# Mutating an antibody against a fungal cofilin

The starting design is an antibody Fv, the paired variable domains of a heavy chain (HC) and a light chain (LC). Its target is cofilin, an actin-binding protein, from the fungus Mycosarcoma maydis.

Target sequence: MSSGVKVSQECLDKFQELKLGKKIKYIIYSLNDKNTEIVVQNTSTSTSYDDFLAELPPTECRYAIYDFEYEKGDAGKRNKICFFSWSPDDAKIKPKMVFASSKDALRKALVGISTEIQGTDFSEVSYDTVLDKVSRSTF

Starting design: VH: QVQLVQSGAEVKKPGASVKVSCKAFGYKFTFFKMHWVRQAPGQGLEWVGWIMPIFGSTNYAQKFQGRVTMTRDTSISTAYMELSRLRSDDTAVYYCARSGSSYFALDIWGQGTMVTVSS VL: DIQMTQSPSSVSASVGDRVTIACRASESISSYLNWYQQRPGKAPQLLIYAASKLQSGVPSRFSGSGSGTDFTLTINSLQPEDFATYYCQQGQHGRLTFGGGTKLEIK

Modelled complex:
């Protein structure tokens, strides 16, 4: 399903900066005011997952990328690039519809994502929930 | 009907602690960040920190790290800010304020709590 | 932390005037800039968020502009209730700082 929404070049550029380990830990994406283009709202070097969660508004939709670092038993630290589709229950219906139909445009443009997280409330994007999802593939 | 109602004025001596409460009405308390902002008499606004009520996680301004503790009781939709080792320059009105739609904008403010620290 | 420099610190104006208040960030804050009005003895009230978006219930004579480091609040055709103190605030990275305020006084 596609809305015809464009992906700004900055979305791709910032994602590449994150992939190359160039300080960016997470990226927040939004639709522009006219719903014609996905744009970068913010980037951050913070390694705090709680700082990332604090950027997700309870009544508005966002896409995001988080470079998720976790420990896998005795194997040491690992990283997985997680794509978030944040569509909270309290967001308005029309924005949620446009957001859902625009996801594929961004998702296809961001090569190298290992895990997708769909969130409608904060329990679905909690640290433990994401940890469980990123670690399941090793069983 | 969305509002924040704070506890009453406090008078404290230097070295004491104060705990201010902020009760939320008319919205899903756990879904929104709660901030604390203070204003000394005749002065500007100074951010103290925020709490995410759903997880209890906090972020404090560096100036207050080690002296401030923010907590909440989700069963009564109430946030708290405790400031320890009070000094006379902590005399201020302390506001609670909710983060609104995005960009860390503070869209709903409590009425303020005057805290006076004097010997 | 990100410093916010607000100017002027005070301005005298008459009802019907147009007033412009500037706010500068020490580093880029994208559009994470919000404006507040505080009347004497009252809590601040949000006017503008995300640099240019009007908060619900705020009169259209208020407008905001800018991105990155330089931001402006404009009040067209001042009304008696607009004589107050105005603050800008950045929210980049979830650590907030306020400008020093601009007191708007009746001439």
């Amino acid at each position: 399903m596609s809305s015809g929404v464009k992906v700004s070049q900055e979305c791709l550029d910032k994602f590449q900066e994150l992939k190359l380990g160039k300080k960016i830990k997470y990226i927040i994406y939004s639709l522009n005011d006219k719903n014609t283009e996905i744009v970068v709202q913010n980037t951050s070097t913070s390694t705090s997952y709680d700082d990332f969660l604090a950027e997700l508004p309870p009544t508005e939709c966002r896409y995001a990328i988080y470079d998720f670092e976790y420990e896998k038993g005795d194997a040491g630290k690992r990283n997985k690039i997680c794509f978030f589709s944040w569509s909270p229950d309290d967001a308005k219906i029309k924005p949620k519809m446009v957001f859902a139909s625009s996801k594929d445009a961004l998702r296809k443009a961001l090569v190298g994502i290992s895990t997708e997280i769909q969130g409608t409330d904060f329990s679905e994007v909690s640290y433990d929930t994401v940890l469980d999802k990123v670690s399941r593939s090793t069983f | 009907q969305v509002q924040l109602v704070q506890s009453g004025a406090e008078v404290k001596k230097p070295g004491a602690s104060v705990k201010v409460s902020c009760k939320a009405f008319g919205y899903k308390f756990t879904f929104f960040k709660m901030h604390w902002v203070r204003q000394a008499p005749g002065q500007g606004l100074e951010w103290v920190g925020w709490i995410m009520p759903i997880f209890g996680s906090t972020n404090y301004a560096q100036k207050f790290q080690g002296r401030v503790t923010m907590t909440r009781d989700t069963s009564i939709s109430t946030a708290y800010m405790e400031l320890s080792r009070l000094r006379s320059d902590d005399t201020a009105v302390y506001y609670c304020a909710r983060s609104g739609s995005s960009y860390f904008a503070l869209d709903i403010w409590g009425q303020g709590t005057m805290v006076t620290v004097s010997s | 932390d990100i410093q916010m420099t607000q100017s002027p610190s005070s301005v005298s104006a008459s009802v019907g005037d147009r007033v412009t208040i500037a706010c500068r960030a020490s580093e880029s804050i994208s559009s994470y800039l919000n404006w507040y009005q505080q009347r004497p003895g009252k809590a601040p009230q949000l006017l503008i968020y995300a640099a240019s978006k009007l908060q619900s219930g705020v009169p259209s004579r208020f407008s905001g502009s800018g991105s990155g480091t330089d931001f402006t609040l404009t009040i067209n055709s001042l009304q008696p209730e607009d004589f107050a103190t105005y603050y800008c605030q950045q929210g980049q990275h979830g650590r907030l700082t306020f400008g020093g305020g601009t007191k708007l006084e009746i001439k």

All structures here are predicted, and every binding outcome is computed from them rather than measured. Numbering runs sequentially along each chain, without an antibody scheme. Binder residues carry an HC or LC label, and unlabelled residues are cofilin's.

The heavy chain sits over a helical patch: HC Trp50, HC Met52, HC Ile54 and HC Phe55 of CDR-H2 together cover Leu53, Ala54 and Phe122. CDR-H1 rests against Pro58 and forms a salt bridge from HC Lys28 to Asp90, while CDR-H3 reaches Gln41, Glu55 and Arg62. The light chain makes mostly polar contacts with Asp33 and the strand from Gln41 to Ser44.

## HC Phe55Gln

According to the prediction, HC Phe55Gln makes the binder far worse at holding cofilin. The original phenylalanine lies against Leu53, Phe122 and Ser126, whereas the glutamine variant cannot be placed reliably. A flexible, polar amide is probably a poor substitute for a ring on this largely hydrophobic surface. The starting design stays.

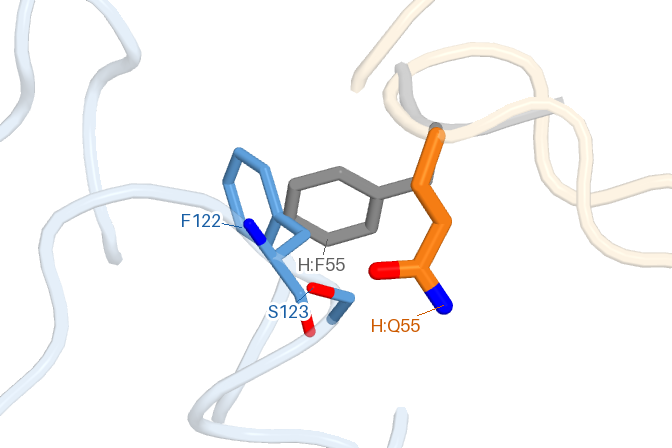
HC Phe55Gln near cofilin's Phe122 and Ser123, with the old binder laid onto the new pose, the old side chain gray, the new one orange and target residues blue. Dashes in these pictures mark polar contacts in a single prediction; a bond that most other predictions lack is treated as absent in the text.

## LC Lys53Tyr

With LC Lys53Tyr, the binder's predicted hold loosens sharply. This CDR-L2 lysine forms a salt bridge with Asp33 in a cofilin loop. Tyrosine offers bulk but no positive charge, which may explain the drop, though the new pose is too uncertain to tell. The lysine is retained.

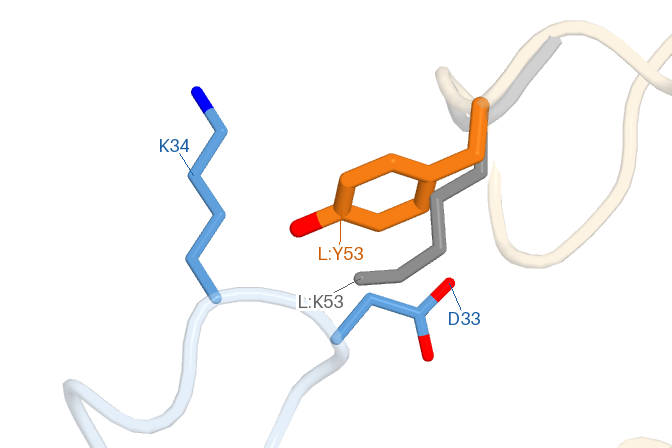
LC Lys53Tyr with cofilin's Asp33 and Lys34, the old binder overlaid on the new pose.

## LC Tyr32Phe

The LC Tyr32Phe variant shows greatly reduced binding in the prediction. The CDR-L1 tyrosine rests against Gln41 and Asn42 and hydrogen-bonds to Gln41 and Glu55. Without its hydroxyl, no dependable pose emerges. One possibility is that a bulky ring fits among these polar side chains only if it can also bond with them. The mutation is dropped.

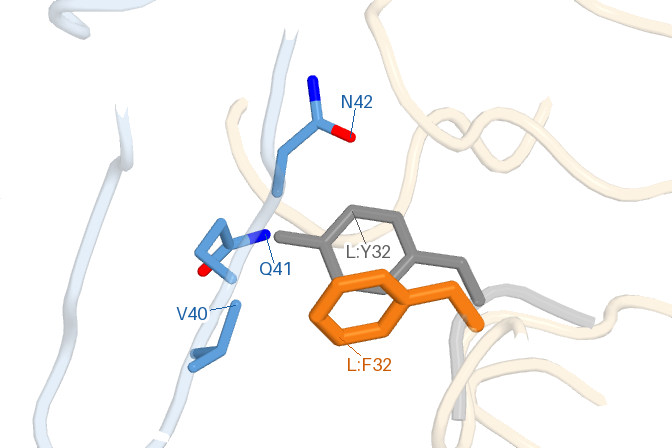
LC Tyr32Phe with cofilin's Val40, Gln41 and Asn42, the old binder overlaid on the new pose.

## HC Ser101Gly

In the computational screen, HC Ser101Gly is predicted to strengthen binding. The CDR-H3 serine only grazes Glu60, and the glycine only grazes Pro57, so direct contacts do not explain the gain. Glycine allows backbone angles that other residues disfavor and may help the loop settle. This variant becomes the best design so far.

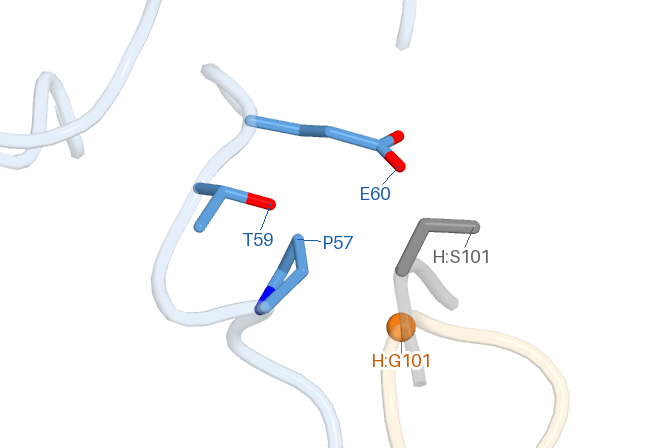
HC Ser101Gly beside cofilin's Pro57, Thr59 and Glu60.

## HC Lys33Ala/Ser102His/Phe104Tyr

If HC Lys33Ala/Ser102His/Phe104Tyr is engineered into that design, cofilin is expected to find it a much looser partner. Beforehand, HC Lys33 touches Ala54 and hydrogen-bonds to its backbone, HC Ser102 bonds to Gln41 and Arg62 while touching Pro57, and HC Phe104 covers Ala54 and Glu55.

The variant shortens the first side chain, enlarges the second and adds a hydroxyl to the third. Its placement is uncertain, and no single mutation can be blamed. None is carried forward.

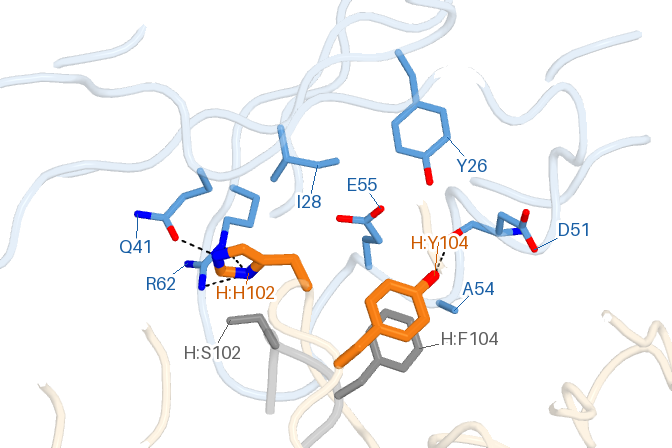
HC Ser102His and HC Phe104Tyr among cofilin residues including Gln41, Ala54, Glu55 and Arg62.

## LC His93Asn

With LC His93Asn, the modelled association seems to deteriorate. The CDR-L3 histidine both hydrogen-bonds to Ser44 and lies against it, while asparagine keeps only the bond. Elsewhere, HC Ser102 gains a hydrogen bond to Glu60 and LC Gln92 gains one to the Thr43 backbone, but LC Ser30 loses its bond to the Gln41 backbone. The ring's packing may matter more than the added polar contacts. Histidine stays.

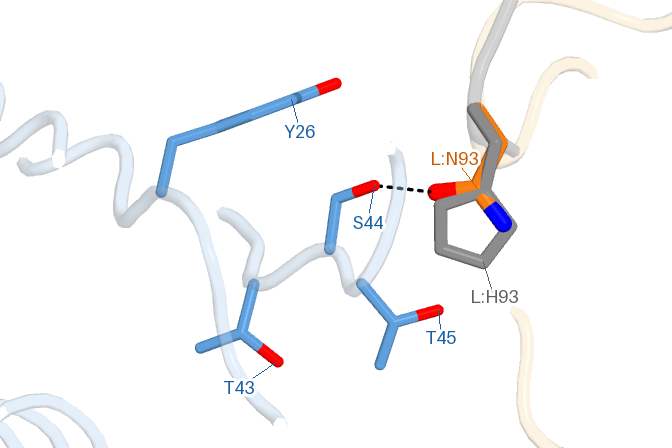
LC His93Asn near cofilin's Tyr26, Thr43, Ser44 and Thr45.

## HC Phe104Ile

By the prediction, HC Phe104Ile leaves the binder far less able to hold its target. The phenylalanine spreads across Ala54 and Glu55, but the isoleucine variant has no trustworthy pose. Both residues are hydrophobic, which suggests that shape matters: a short, branched chain may not cover the helix as a flat ring does. The best design so far is unchanged.

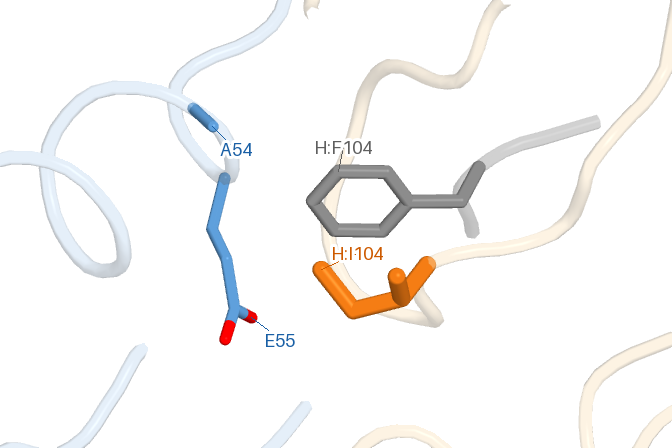
HC Phe104Ile with cofilin's Ala54 and Glu55.

## HC Phe31Asp/Lys33Ala/Ser102His

With HC Phe31Asp/Lys33Ala/Ser102His, the computed hold on cofilin loosens drastically. A charge replaces the ring on Pro58, the lysine that bonds to the Ala54 backbone is cut short, and a bulky histidine replaces the serine between Gln41 and Arg62. The new contacts cannot be read reliably.

HC Lys33Ala/Ser102His also appears in the earlier triple variant, which casts suspicion on the pair without isolating either mutation. This variant is set aside too.

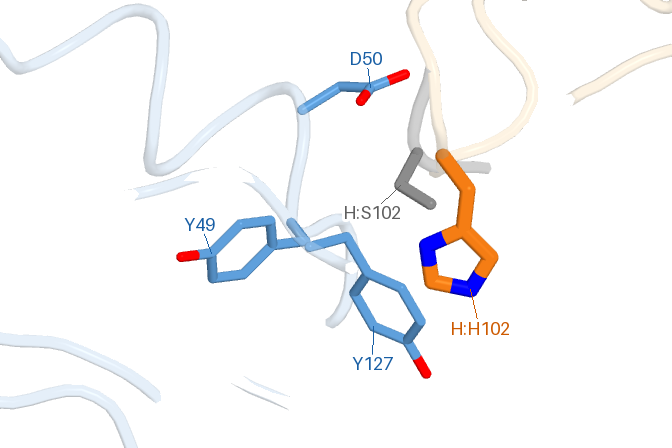
HC Ser102His with cofilin's Tyr49, Asp50 and Tyr127, the old binder overlaid on the new pose.

## LC Gln92Tyr

The LC Gln92Tyr variant shows much weaker predicted binding. The CDR-L3 glutamine hydrogen-bonds to Asn42, and with tyrosine the antibody finds no well-defined position. A large, rigid ring may be unable to reproduce the amide's fit against the strand. Glutamine is kept.

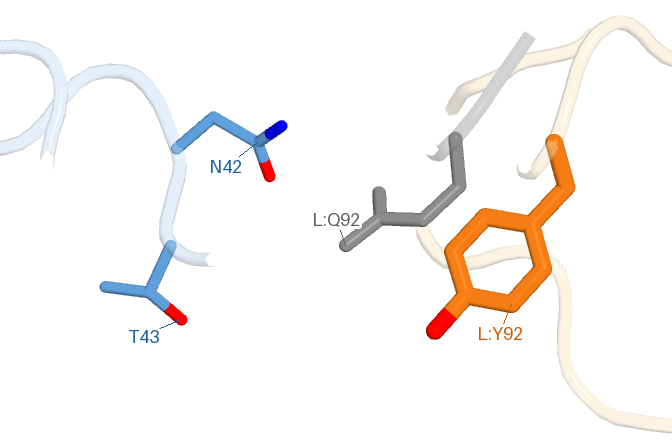
LC Gln92Tyr beside cofilin's Asn42 and Thr43.

## HC Phe31Ser

The screen predicts that HC Phe31Ser strengthens binding. Phenylalanine and serine both touch Pro58, so the contacts offer no clear reason. A small polar residue may simply sit more comfortably beside this cofilin loop than a large hydrophobic one. The mutation joins HC Ser101Gly in the best design so far.

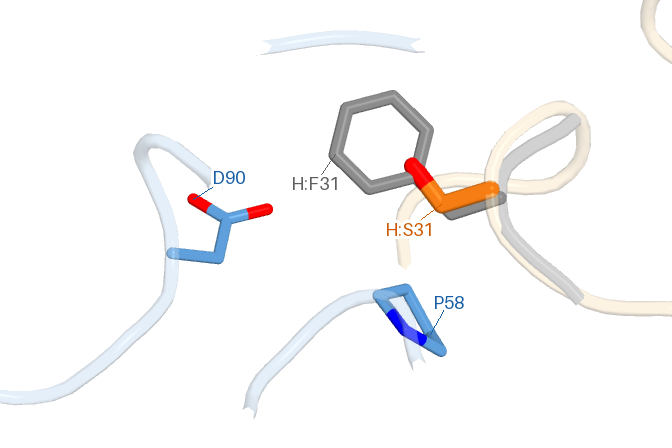
HC Phe31Ser with cofilin's Pro58 and Asp90.

## HC Phe32Tyr/Met52Ile/Ile54Phe

With HC Phe32Tyr/Met52Ile/Ile54Phe built in, the antibody is expected to be a tighter partner for cofilin. HC Tyr32 keeps its predecessor's contact with Pro58. HC Ile52 touches Asp50 and Ala54, where methionine touches Leu53, Ala54 and Phe122. HC Phe54 lies against Phe122 and Ser123, whereas isoleucine in the preceding design only brushes Phe122.

Nearby, HC Trp50 gains contact with Asp50 and Asp51, and HC Lys33 bonds to the Leu56 backbone, although LC Ser30 loses its bond to the Gln41 backbone. Fuller coverage of the helices is a plausible explanation, but the credit belongs to the set. All three mutations are carried forward.

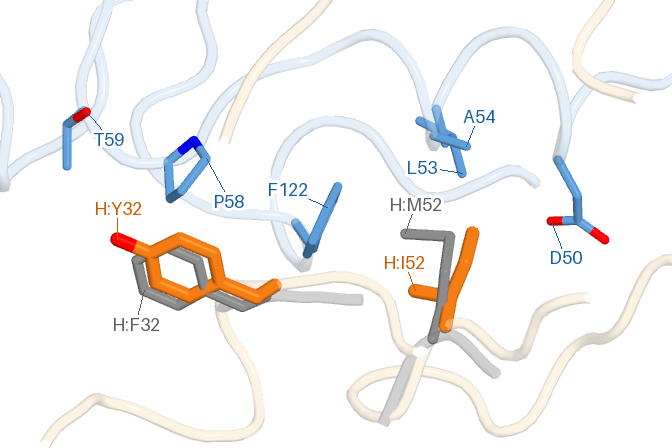
HC Met52Ile and HC Phe32Tyr among cofilin residues including Asp50, Leu53, Ala54, Pro58 and Phe122.

## LC Tyr32Gly

With LC Tyr32Gly, the predicted association seems to hold about level. Glycine makes no lasting contact, giving up the tyrosine's interactions with Gln41, Asn42 and Glu55. Other residues may compensate: HC Tyr103 gains a hydrogen bond to the Gln41 backbone, HC Lys28 settles against Asp90, and HC Ser31 against Pro58.

The contrast with LC Tyr32Phe suggests that removing the ring costs less than leaving it without a hydroxyl, though the two variants have different heavy chains. With no clear gain, tyrosine stays.

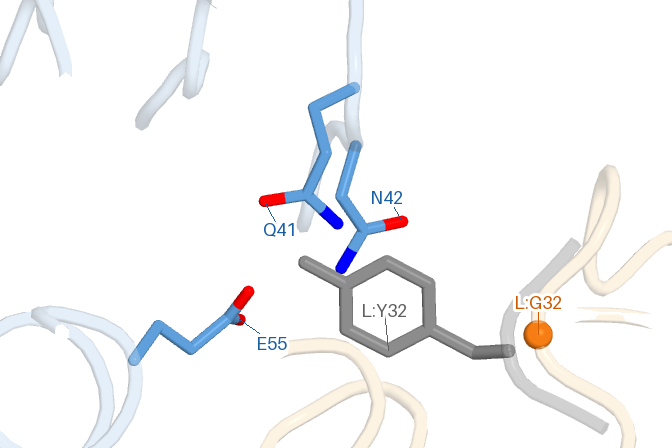
LC Tyr32Gly with cofilin's Gln41, Asn42 and Glu55.

## HC Lys33Val

According to the prediction, HC Lys33Val makes the binder better at holding cofilin. Valine gives up the lysine's hydrogen bonds to the Ala54 and Leu56 backbones but still touches Ala54. Meanwhile, HC Ser31 gains contact with Pro58, HC Ile52 reaches Phe122, and LC His93 bonds to the Thr45 backbone.

Burying a charge is costly, so a compact nonpolar group may suit the methyl of Ala54 better. This becomes the best design so far.

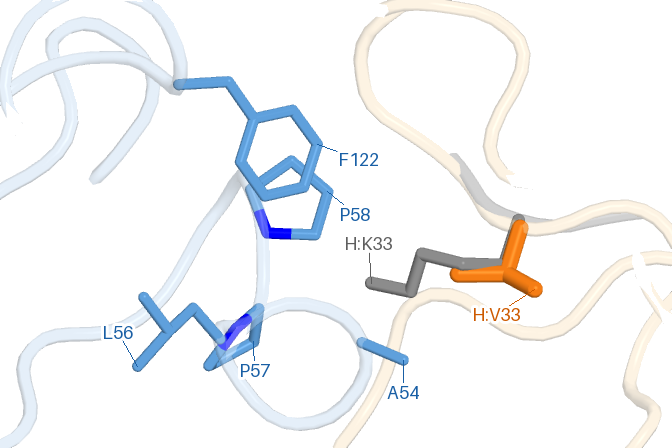
HC Lys33Val near cofilin's Ala54, Leu56, Pro57, Pro58 and Phe122.

## HC Tyr32Ile

With HC Tyr32Ile, the modelled hold is essentially unchanged. Isoleucine meets Pro58 as tyrosine does, although neighboring HC Ser31 loses its contact there. The proline apparently does not require an aromatic partner. Tyrosine is retained.

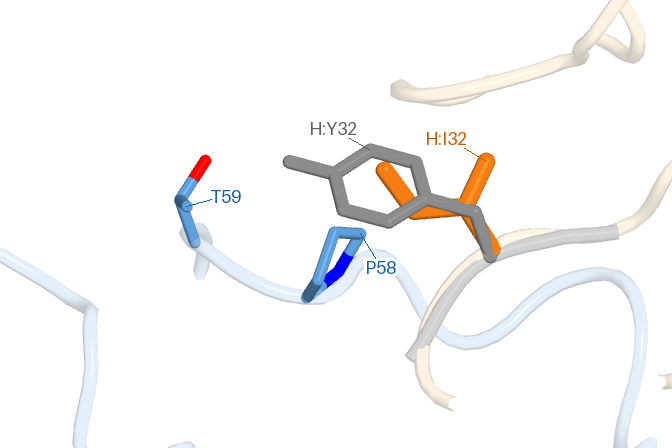
HC Tyr32Ile beside cofilin's Pro58 and Thr59.

## HC Phe31Ser/Phe32Tyr/Lys33Val/Met52Ile/Ile54Phe/Ser101Gly

The best design overall combines these six heavy-chain mutations with the original light chain. Its predicted binding is far better than that of the starting design, and its interface is modelled with confidence.

Final sequence: VH: QVQLVQSGAEVKKPGASVKVSCKAFGYKFTSYVMHWVRQAPGQGLEWVGWIIPFFGSTNYAQKFQGRVTMTRDTSISTAYMELSRLRSDDTAVYYCARSGGSYFALDIWGQGTMVTVSS VL: DIQMTQSPSSVSASVGDRVTIACRASESISSYLNWYQQRPGKAPQLLIYAASKLQSGVPSRFSGSGSGTDFTLTINSLQPEDFATYYCQQGQHGRLTFGGGTKLEIK

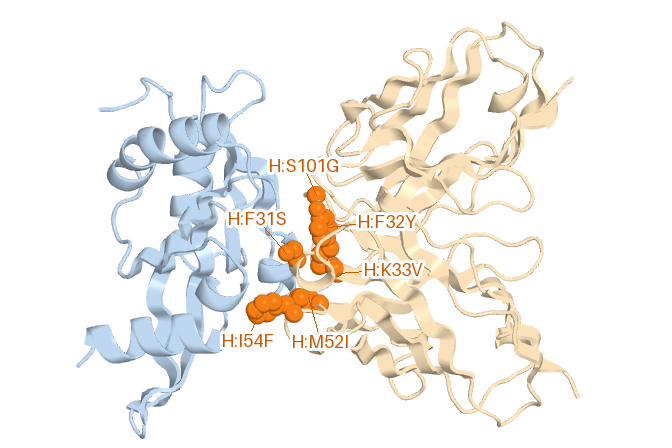
The whole final complex, with cofilin pale blue, the binder pale orange and side chains that differ from the start as orange spheres.

## What this cofilin wants from a binder

The predictions favor aromatic cover over cofilin's helices: HC Phe55 on Leu53 and Phe122, and HC Phe104 on Ala54 and Glu55. HC Trp50, HC Ile52 and HC Phe54 complete that surface, though none is tested alone. Smaller residues are favored nearby, with valine at HC 33, serine at HC 31 and glycine at HC 101. At HC 32, either tyrosine or isoleucine serves against Pro58.

Around this core, the predictions favor matched polar partners: a positive charge at LC 53 for Asp33, an amide at LC 92 for Asn42, and a hydrogen-bonding ring at LC 93 for Ser44. The best design also keeps HC Lys28 paired with Asp90 and HC Ser102 with Arg62.

They argue against glutamine at HC 55, isoleucine at HC 104, tyrosine at LC 53 or LC 92, asparagine at LC 93, and the tested combinations containing HC Lys33Ala/Ser102His. At LC 32, facing polar Gln41 and Glu55, they accept tyrosine or even glycine, but disfavor the bare ring of phenylalanine.